The target is a thioesterase from Gammaproteobacteria.

Target sequence: MDAERAERILQRLNASNRNTLMETIGISYTAVGEDFLEARMEIGPVVHQPMGILHGGASAALAESVGSAASALQLDLDRQFAVGMALDIQHLKSVRSGAVTARAEAIHLGRSTHLWDIRLRDEQDRTIAVSRLSMMVLDRSD

Starting antibody Fv, with heavy (HC) and light (LC) chains each numbered sequentially: VH: QVQLQESGPGLVKPSQTLSLTCSFSGFSFSNIGSGVGWIRQPSGKGLEWLAHIFADDDKDYNPSLKSRLTISKDTSKNQVSLKITSVTAADTAVYFCARLPSYFSGFSDWGQGTLVTVSS VL: DIQMTQSTSSLSASVGDRVTITCRASQDIKNRLSWYQQKPGKAVKLLIYYADTLQSGVPSRFSGSGSGTDYTLTISSLQQEDFATYFCLQYYSDTFTFGQGTKLEIK

Folding the sequences together gives this model.
């Protein structure tokens, strides 16, 4: 994919975060291709749990967000939409500061179901969580 | 109800510029990757993709024709236009416009086409 | 450029027949393939996208299959209205390529 095209896609995705949870907790989209999307979240007090480490729920919100946006990029949004059906996440490593990057890669892009493999990594490229997101693809009513 | 309709001159003389307009309704350039493209078909031949334009004004052109093609949009009028310079008899074809629903999709909805003949 | 080849330009069949039409890409296009139906005087109609996903409103006798470089459109029981020309399109690349078309004729 052309780098200028990728940047334009990301700018439009990030503009859609306005007045949403993604804006509130600092999620931004950072890389895109035909079957993947990456997002980043800064780690600070907004996403800390009481011991000052990244909240596992914030990691889950990042995973849900990147997988949902990745599904939307695949769809005719005038006729279809996707809703989250199931998310699982395994938290492997705590992190206190810096940023987390989540990369969603397509496992299955079917007629009614999308399945995304999502890896969350710290700034040293260490895996801090792994996740899978199932999305249900629905037709918009007439 | 998605609708696209092509309009063009019908007849163009060799060496002139062919201008085509696609007027559409039932969708807008509000979604990321929404777009409109142009395809042509010479009589008795296959389909040839020419160009497409997305809502963010990003464009792709058929490499073999790129030097002669200009695609543009007028979002306020729900119109997309194509210009082909220096036309010859080889540009005689039915010209279609068609909708791209997303950045990673093919064409979903097509116009009925308009015949353009290049003749002296 | 990615070349798309429909090796059969014309195919004769009877109502009720099972028909297959093939399309081969010059490289892996990762299921970014659509099938279209064209009849004279009619707008081109999308049948299948993403190799195997049926477009809304298309009869279930149409199906798509394949992966990588080899893709197939199948009509399980041919109807009178299915006599038409069929095209594949790759949209994996930023520059799109159609196959040459397969004309399905009544025998």
């Amino acid at each position: 994919m052309d780098a200028e095209r990728a940047e334009r896609i990301l700018q439009r995705l990030n503009a859609s975060n306005r007045n949403t949870l993604m804006e509130t907790i600092g999620i931004s989209y950072t890389a895109v291709g035909e079957d993947f999307l990456e997002a980043r979240m800064e780690i600070g007090p907004v996403v800390h749990q009481p011991m000052g480490i990244l909240h596992g729920g914030a990691s889950a919100a990042l995973a849900e967000s990147v997988g949902s946006a990745a599904s939307a990029l695949q769809l005719d949004l005038d006729r279809q939409f996707a809703v989250g059906m199931a998310l699982d996440i395994q938290h492997l490593k705590s992190v206190r500061s810096g940023a987390v990057t989540a990369r969603a890669e397509a496992i299955h892009l079917g007629r009614s179901t999308h399945l995304w493999d999502i890896r969350l990594r710290d700034e040293q490229d260490r895996t801090i969580a792994v996740s899978r997101l199932s999305m249900m693809v629905l037709d918009r009513s007439d | 109800q998605v609708q696209l309709q092509e309009s063009g001159p019908g007849l163009v003389k060799p060496s002139q510029t062919l201008s085509l307009t696609c007027s559409f309704s039932g969708f807008s350039f509000s979604n990321i990757g929404s777009g409109v493209g142009w395809i042509r078909q010479p009589s008795g031949k296959g389909l040839e993709w020419l160009a497409h334009i997305f809502a963010d004004d990003d464009k792709d052109y058929n490499p073999s024709l790129k030097s002669r093609l200009t695609i543009s949009k007028d979002t306020s009028k729900n119109q997309v236009s194509l210009k082909i310079t220096s036309v010859t008899a080889a540009d005689t074809a039915v010209y279609f416009c068609a909708r791209l629903p997303s950045y990673f999709s093919g064409f979903s909805d097509w116009g009925q086409g308009t015949l353009v003949t290049v003749s002296s | 450029d990615i070349q798309m080849t429909q090796s059969t330009s014309s195919l004769s069949a009877s109502v009720g027949d099972r028909v297959t039409i093939t399309c081969r890409a010059s490289q892996d296009i990762k299921n970014r393939l659509s099938w279209y139906q064209q009849k004279p005087g009619k707008a081109v109609k999308l049948l299948i996208y993403y190799a195997d996903t049926l477009q809304s409103g298309v009869p279930s006798r149409f199906s798509g299959s394949g992966s990588g470089t080899d893709y197939t459109l199948t009509i399980s029981s041919l109807q009178q209205e299915d006599f038409a020309t069929y095209f594949c399109l790759q949209y994996y690349s930023d520059t799109f390529t159609f196959g040459q078309g397969t004309k399905l004729e009544i025998k």

All structures and outcomes here are computed predictions, and none has been confirmed by experiment.

The first variant carries HC F104H, in CDR-H3, where the phenylalanine rests against target M1, G33, E34 and L73. The substitution is predicted to reduce affinity sharply, and the starting design remains the template, meaning the best design so far. The variant cannot be placed reliably on the target. A smaller, more polar ring probably suits the nonpolar methionine and leucine poorly.

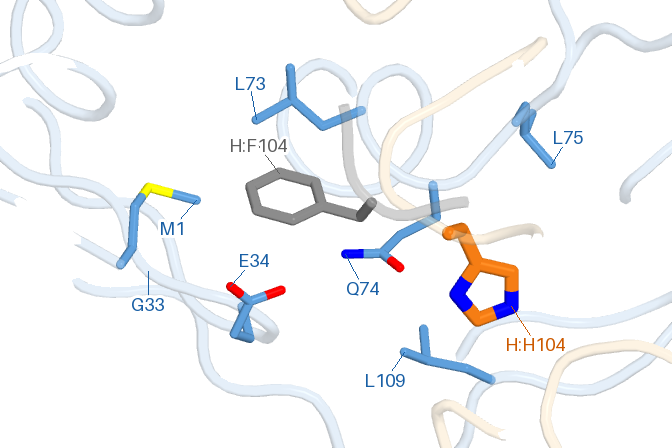
HC F104H is shown with target M1, G33, E34 and L73, with the old side chain gray, the new one orange and target residues blue. The close-ups each come from a single predicted structure, whose polar contacts are dashed; some don't hold up in repeat predictions, and the text doesn't count them.

HC A55Y replaces a CDR-H2 alanine that only grazes target R12. The variant is predicted to be a better binder than the template and takes its place. The tyrosine lies against target R12 and hydrogen-bonds to it, and the HC S30 backbone gains a hydrogen bond to the same arginine. The larger side chain seems to reach a helix residue that alanine leaves underused.

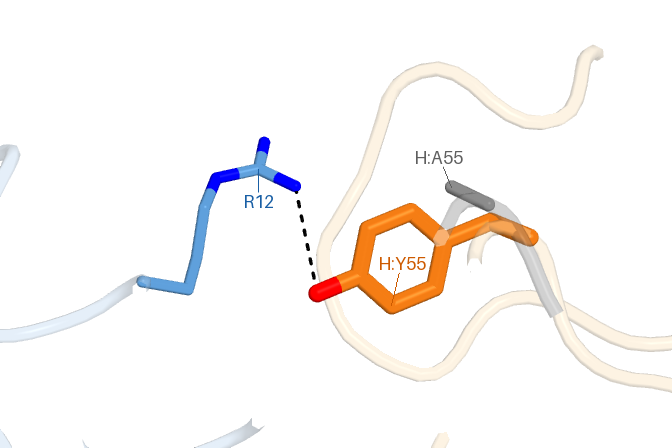
HC A55Y is shown beside target R12.

HC I32F alters a CDR-H1 isoleucine that contacts target I9, R12 and L73. The change appears to impair modelled binding and is dropped. Phenylalanine touches the same residues, and LC D94 gains a hydrogen bond to the target D2 backbone, but the bond from HC S30 to target R12 disappears. In this setting, the bulkier ring may displace its own loop.

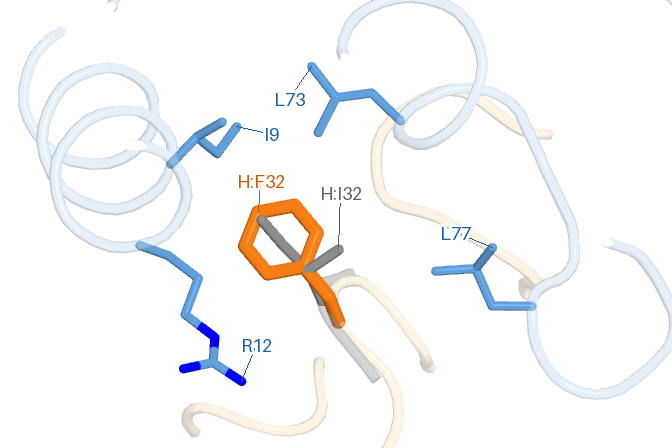
HC I32F is shown with target I9, R12, L73 and L77.

The next variant combines HC Y55S/D56E in CDR-H2 with LC Y92W/S93G in CDR-L3. In the template, HC Y55 bonds to target R12, HC D56 and LC Y92 brush target R8 and E34, respectively, and LC S93 has no stable contact. This binder is expected to engage the target about as tightly as the template, which is retained. HC S55 largely lets go of target R12, while HC E56 forms a salt bridge to it. LC W92 leans on target E34, which also hydrogen-bonds to the LC G93 backbone. These gains plausibly offset the lost tyrosine.

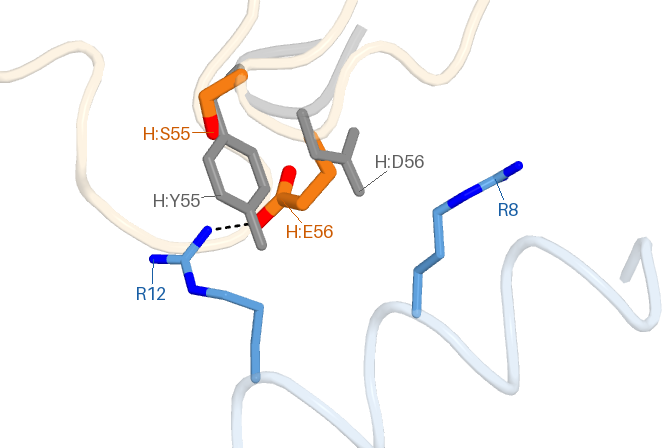
HC Y55S/D56E is shown with target R8 and R12.

HC D56E is then tested alone, replacing the aspartate at the edge of target R8. The substitution enhances predicted affinity and is carried forward. Glutamate contacts target R12 and forms a salt bridge with it, probably because its extra methylene extends the reach of the charge. Elsewhere, HC S28 gains hydrogen bonds to target D78, while HC D58 loses its salt bridge to target R5. The result suggests that the other changes in the preceding variant, taken together, cancel this benefit.

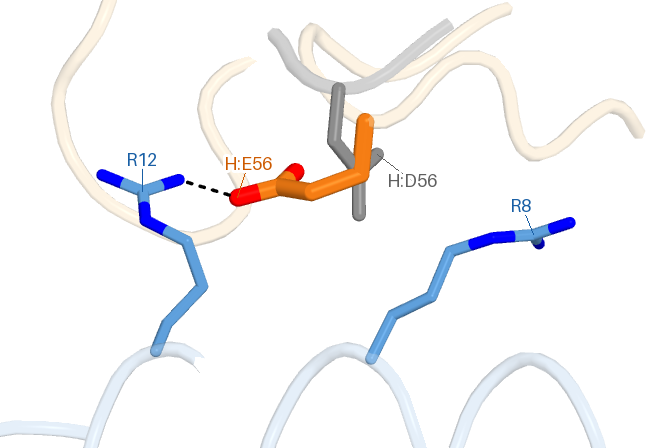
HC D56E is shown with target R8 and R12.

HC N31T/I32F/S34M in CDR-H1 comes together with LC Y50F in CDR-L2. Beforehand, HC N31 hydrogen-bonds to target D78, HC I32 meets target I9, R12 and L73, HC S34 has no lasting contact, and LC Y50 sits on target L109. The variant is computed to be a better binder and becomes the template. HC T31 keeps the hydrogen bond and adds packing on target L77 and D78, HC M34 also reaches target D78, and LC F50 covers target H108 and L109. HC F32 keeps target I9 and R12 but loses L73, and the HC E56 salt bridge to target R12 is lost. Broader packing on the target's loops may explain the gain, though no single change can be credited. HC I32F, unfavorable alone, may be either accommodated or outweighed.

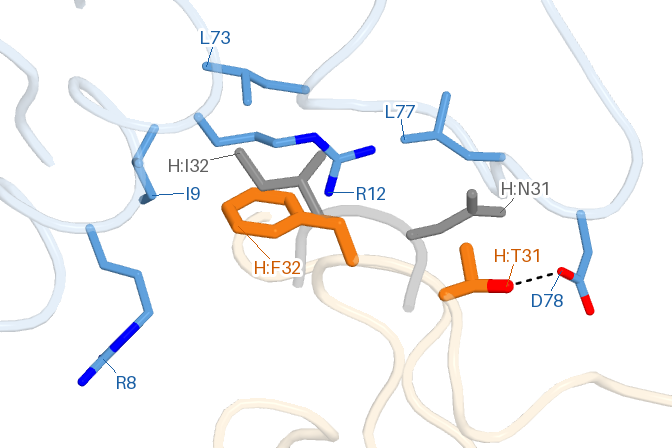
HC N31T/I32F is shown with target I9, R12, L73, L77 and D78.

HC Y103Q replaces a CDR-H3 tyrosine lying on the helix residues R5 and I9 of the target. In the prediction it appears to weaken binding, so the template stands. Glutamine hydrogen-bonds to target R5 but no longer touches target I9, and HC D58 loses its salt bridge to target R5. The new polar contacts seem not to repay the lost aromatic packing.

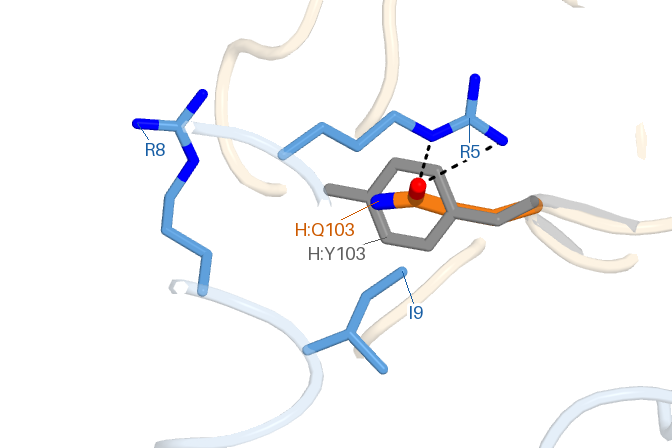
HC Y103Q is shown with target R5, R8 and I9.

HC S102A removes a CDR-H3 hydroxyl that hydrogen-bonds to the backbone of target L73. The binder bearing it is predicted to hold the target less tightly than the template does and is set aside. Alanine nestles against target Q74 and L75, but its methyl group cannot make the hydrogen bond, which is the likely cost.

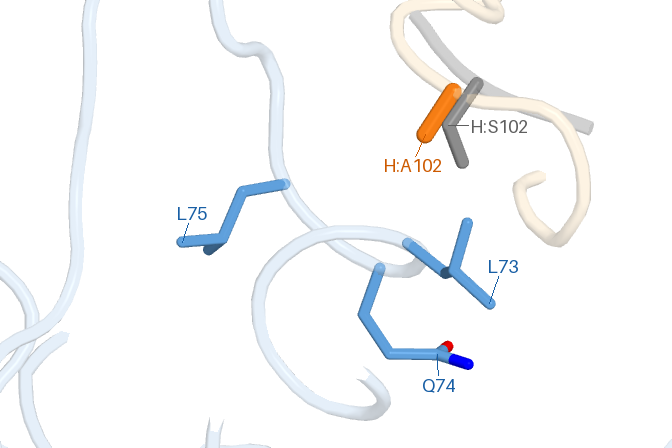
HC S102A is shown with target L73, Q74 and L75.

HC F54Y adds a hydroxyl to a CDR-H2 ring that rests on target R5. The substitution is about neutral for computed affinity and is not adopted. Tyrosine keeps that contact without adding a hydrogen bond to the target, so the shared ring is probably what matters.

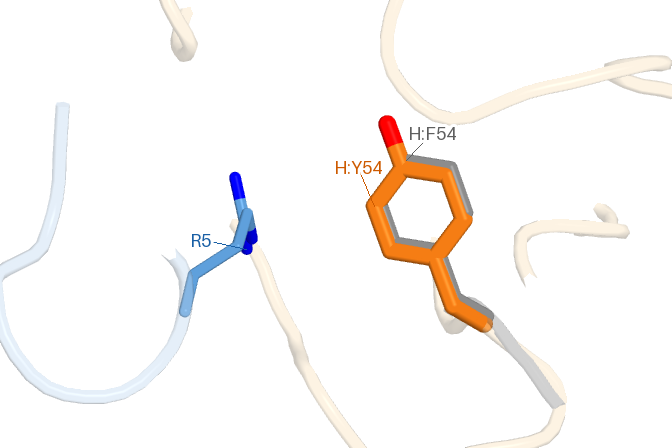
HC F54Y is shown beside target R5.

LC F50S replaces the CDR-L2 ring that covers target H108 and L109. The variant is predicted to be a far poorer binder than the template and is discarded. Serine hydrogen-bonds to the backbone of target L109 but gives up the packing, suggesting that this patch needs a broad nonpolar face more than a polar partner.

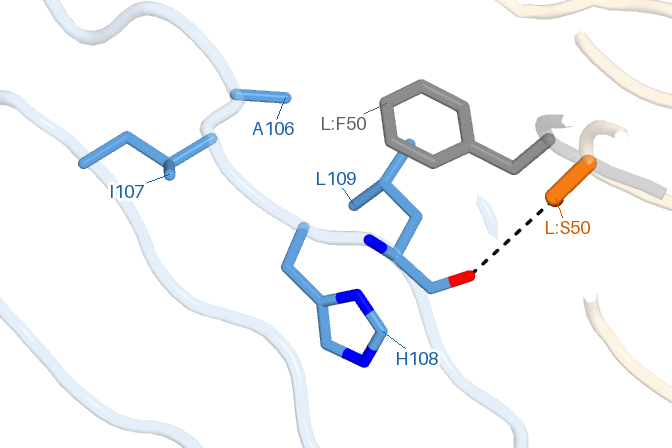
LC F50S is shown with target A106, I107, H108 and L109.

Another variant joins HC F54L/R99K with LC F50L/L54V. In the template, HC F54 contacts target R5, and HC R99, in CDR-H3, forms a salt bridge with target D76. LC F50 covers target H108 and L109, and LC L54 skims target R111. The combination appears to impair modelled binding severely and is not kept. HC K99 pairs with both target D76 and D78, and LC V54 stays peripheral, but the new leucines scarcely reach target R5 and L109. Loss of aromatic packing is a plausible cause, consistent with LC F50S, although the changes are not separated.

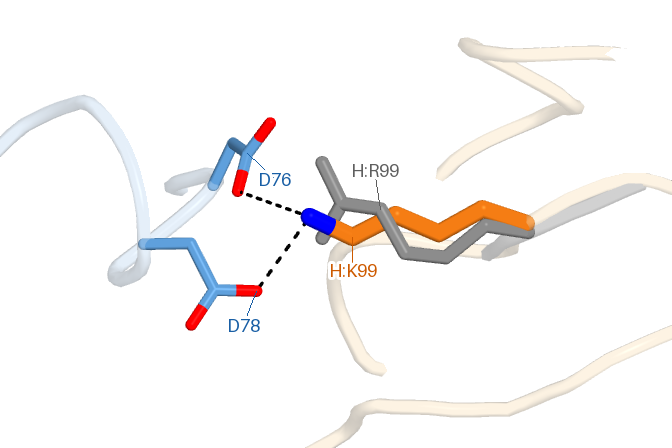
HC R99K is shown with target D76 and D78, with the old binder laid onto the new pose.

HC G26Q adds a side chain to a CDR-H1 glycine whose backbone hydrogen-bonds to target R79. This binder is expected to engage the target about as tightly as the template, which stays unchanged. The bond persists and glutamine adds no contact, as fits an interaction made by the main chain.

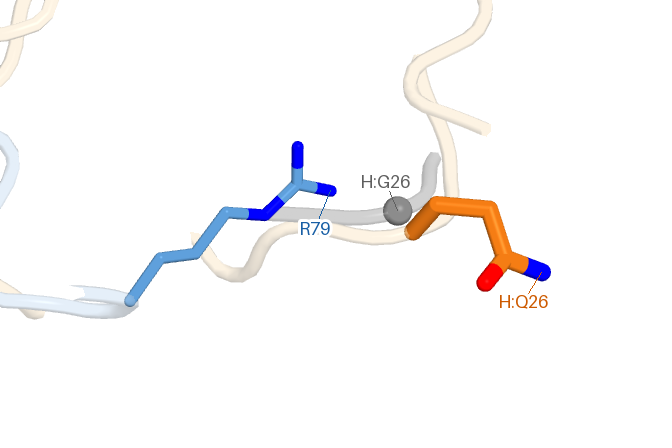
HC G26Q is shown beside target R79.

HC R99D reverses the charge of the arginine that pairs with target D76 and lies near target R79. The substitution greatly reduces predicted affinity and is rejected. No dependable bound structure emerges, so new contacts cannot be read. Aspartate presumably forfeits the salt bridge and is repelled by target D76 and D78.

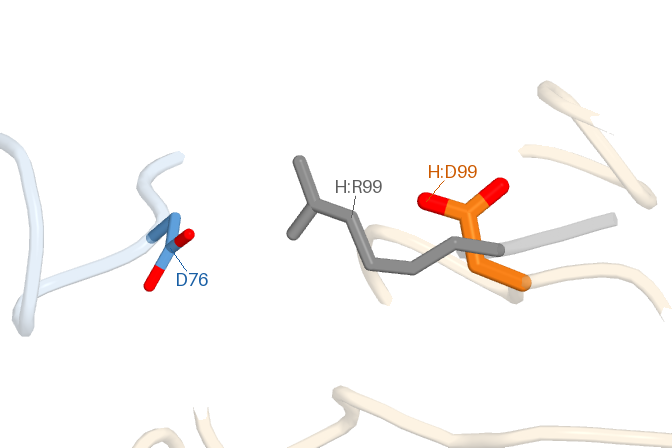
HC R99D is shown beside target D76.

HC Y103R puts a positive charge in place of the tyrosine that lies on target R5 and I9. The variant is computed to be a poorer binder than the template, and the tyrosine stays. Arginine still touches both residues but brings like charge close to target R5, and HC F54 loses its contact there. Repulsion may contribute, along with the missing ring, which HC Y103Q also lacks.

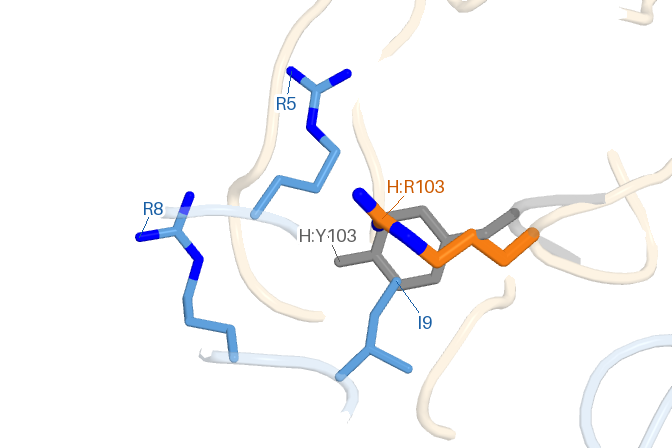
HC Y103R is shown with target R5, R8 and I9.

The best design overall carries HC N31T/I32F/S34M/A55Y/D56E and LC Y50F. It is predicted to bind far better than the starting design, and its interface is modelled with confidence.

Final sequence: VH: QVQLQESGPGLVKPSQTLSLTCSFSGFSFSTFGMGVGWIRQPSGKGLEWLAHIFYEDDKDYNPSLKSRLTISKDTSKNQVSLKITSVTAADTAVYFCARLPSYFSGFSDWGQGTLVTVSS VL: DIQMTQSTSSLSASVGDRVTITCRASQDIKNRLSWYQQKPGKAVKLLIYFADTLQSGVPSRFSGSGSGTDYTLTISSLQQEDFATYFCLQYYSDTFTFGQGTKLEIK

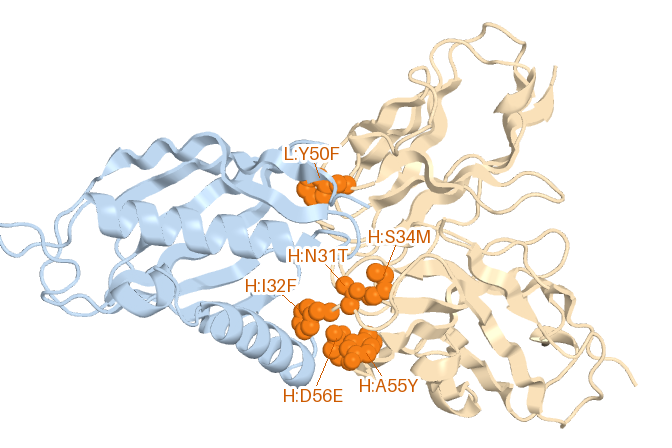
The whole final complex is shown with the target pale blue, the binder pale orange and the side chains that differ from the start as orange spheres.

Against the target helix bearing R5, R8, I9 and R12, the predictions favor aromatic rings accompanied by acidic side chains. HC Y103 and either phenylalanine or tyrosine at HC 54 provide packing, while HC D58, HC D60 and LC D94, none of them varied, provide salt bridges. Tyrosine at HC 55 and glutamate at HC 56 each help when introduced, although their bonds to target R12 do not persist in the final model.

Along target L73 to R79, the predictions favor a nonpolar ring at HC 104, a small hydrogen-bond donor at HC 102 and a positive charge at HC 99 facing target D76. HC T31 and HC M34 add packing around target D78, with support only as part of a group. Target H108 and L109 are best matched by an aromatic ring at LC 50. The changes to avoid are an acid at HC 99, a positive charge at HC 103, removal of the HC S102 hydroxyl, and smaller or more polar replacements for the rings at HC 103, HC 104 and LC 50, even where they offer a new hydrogen bond.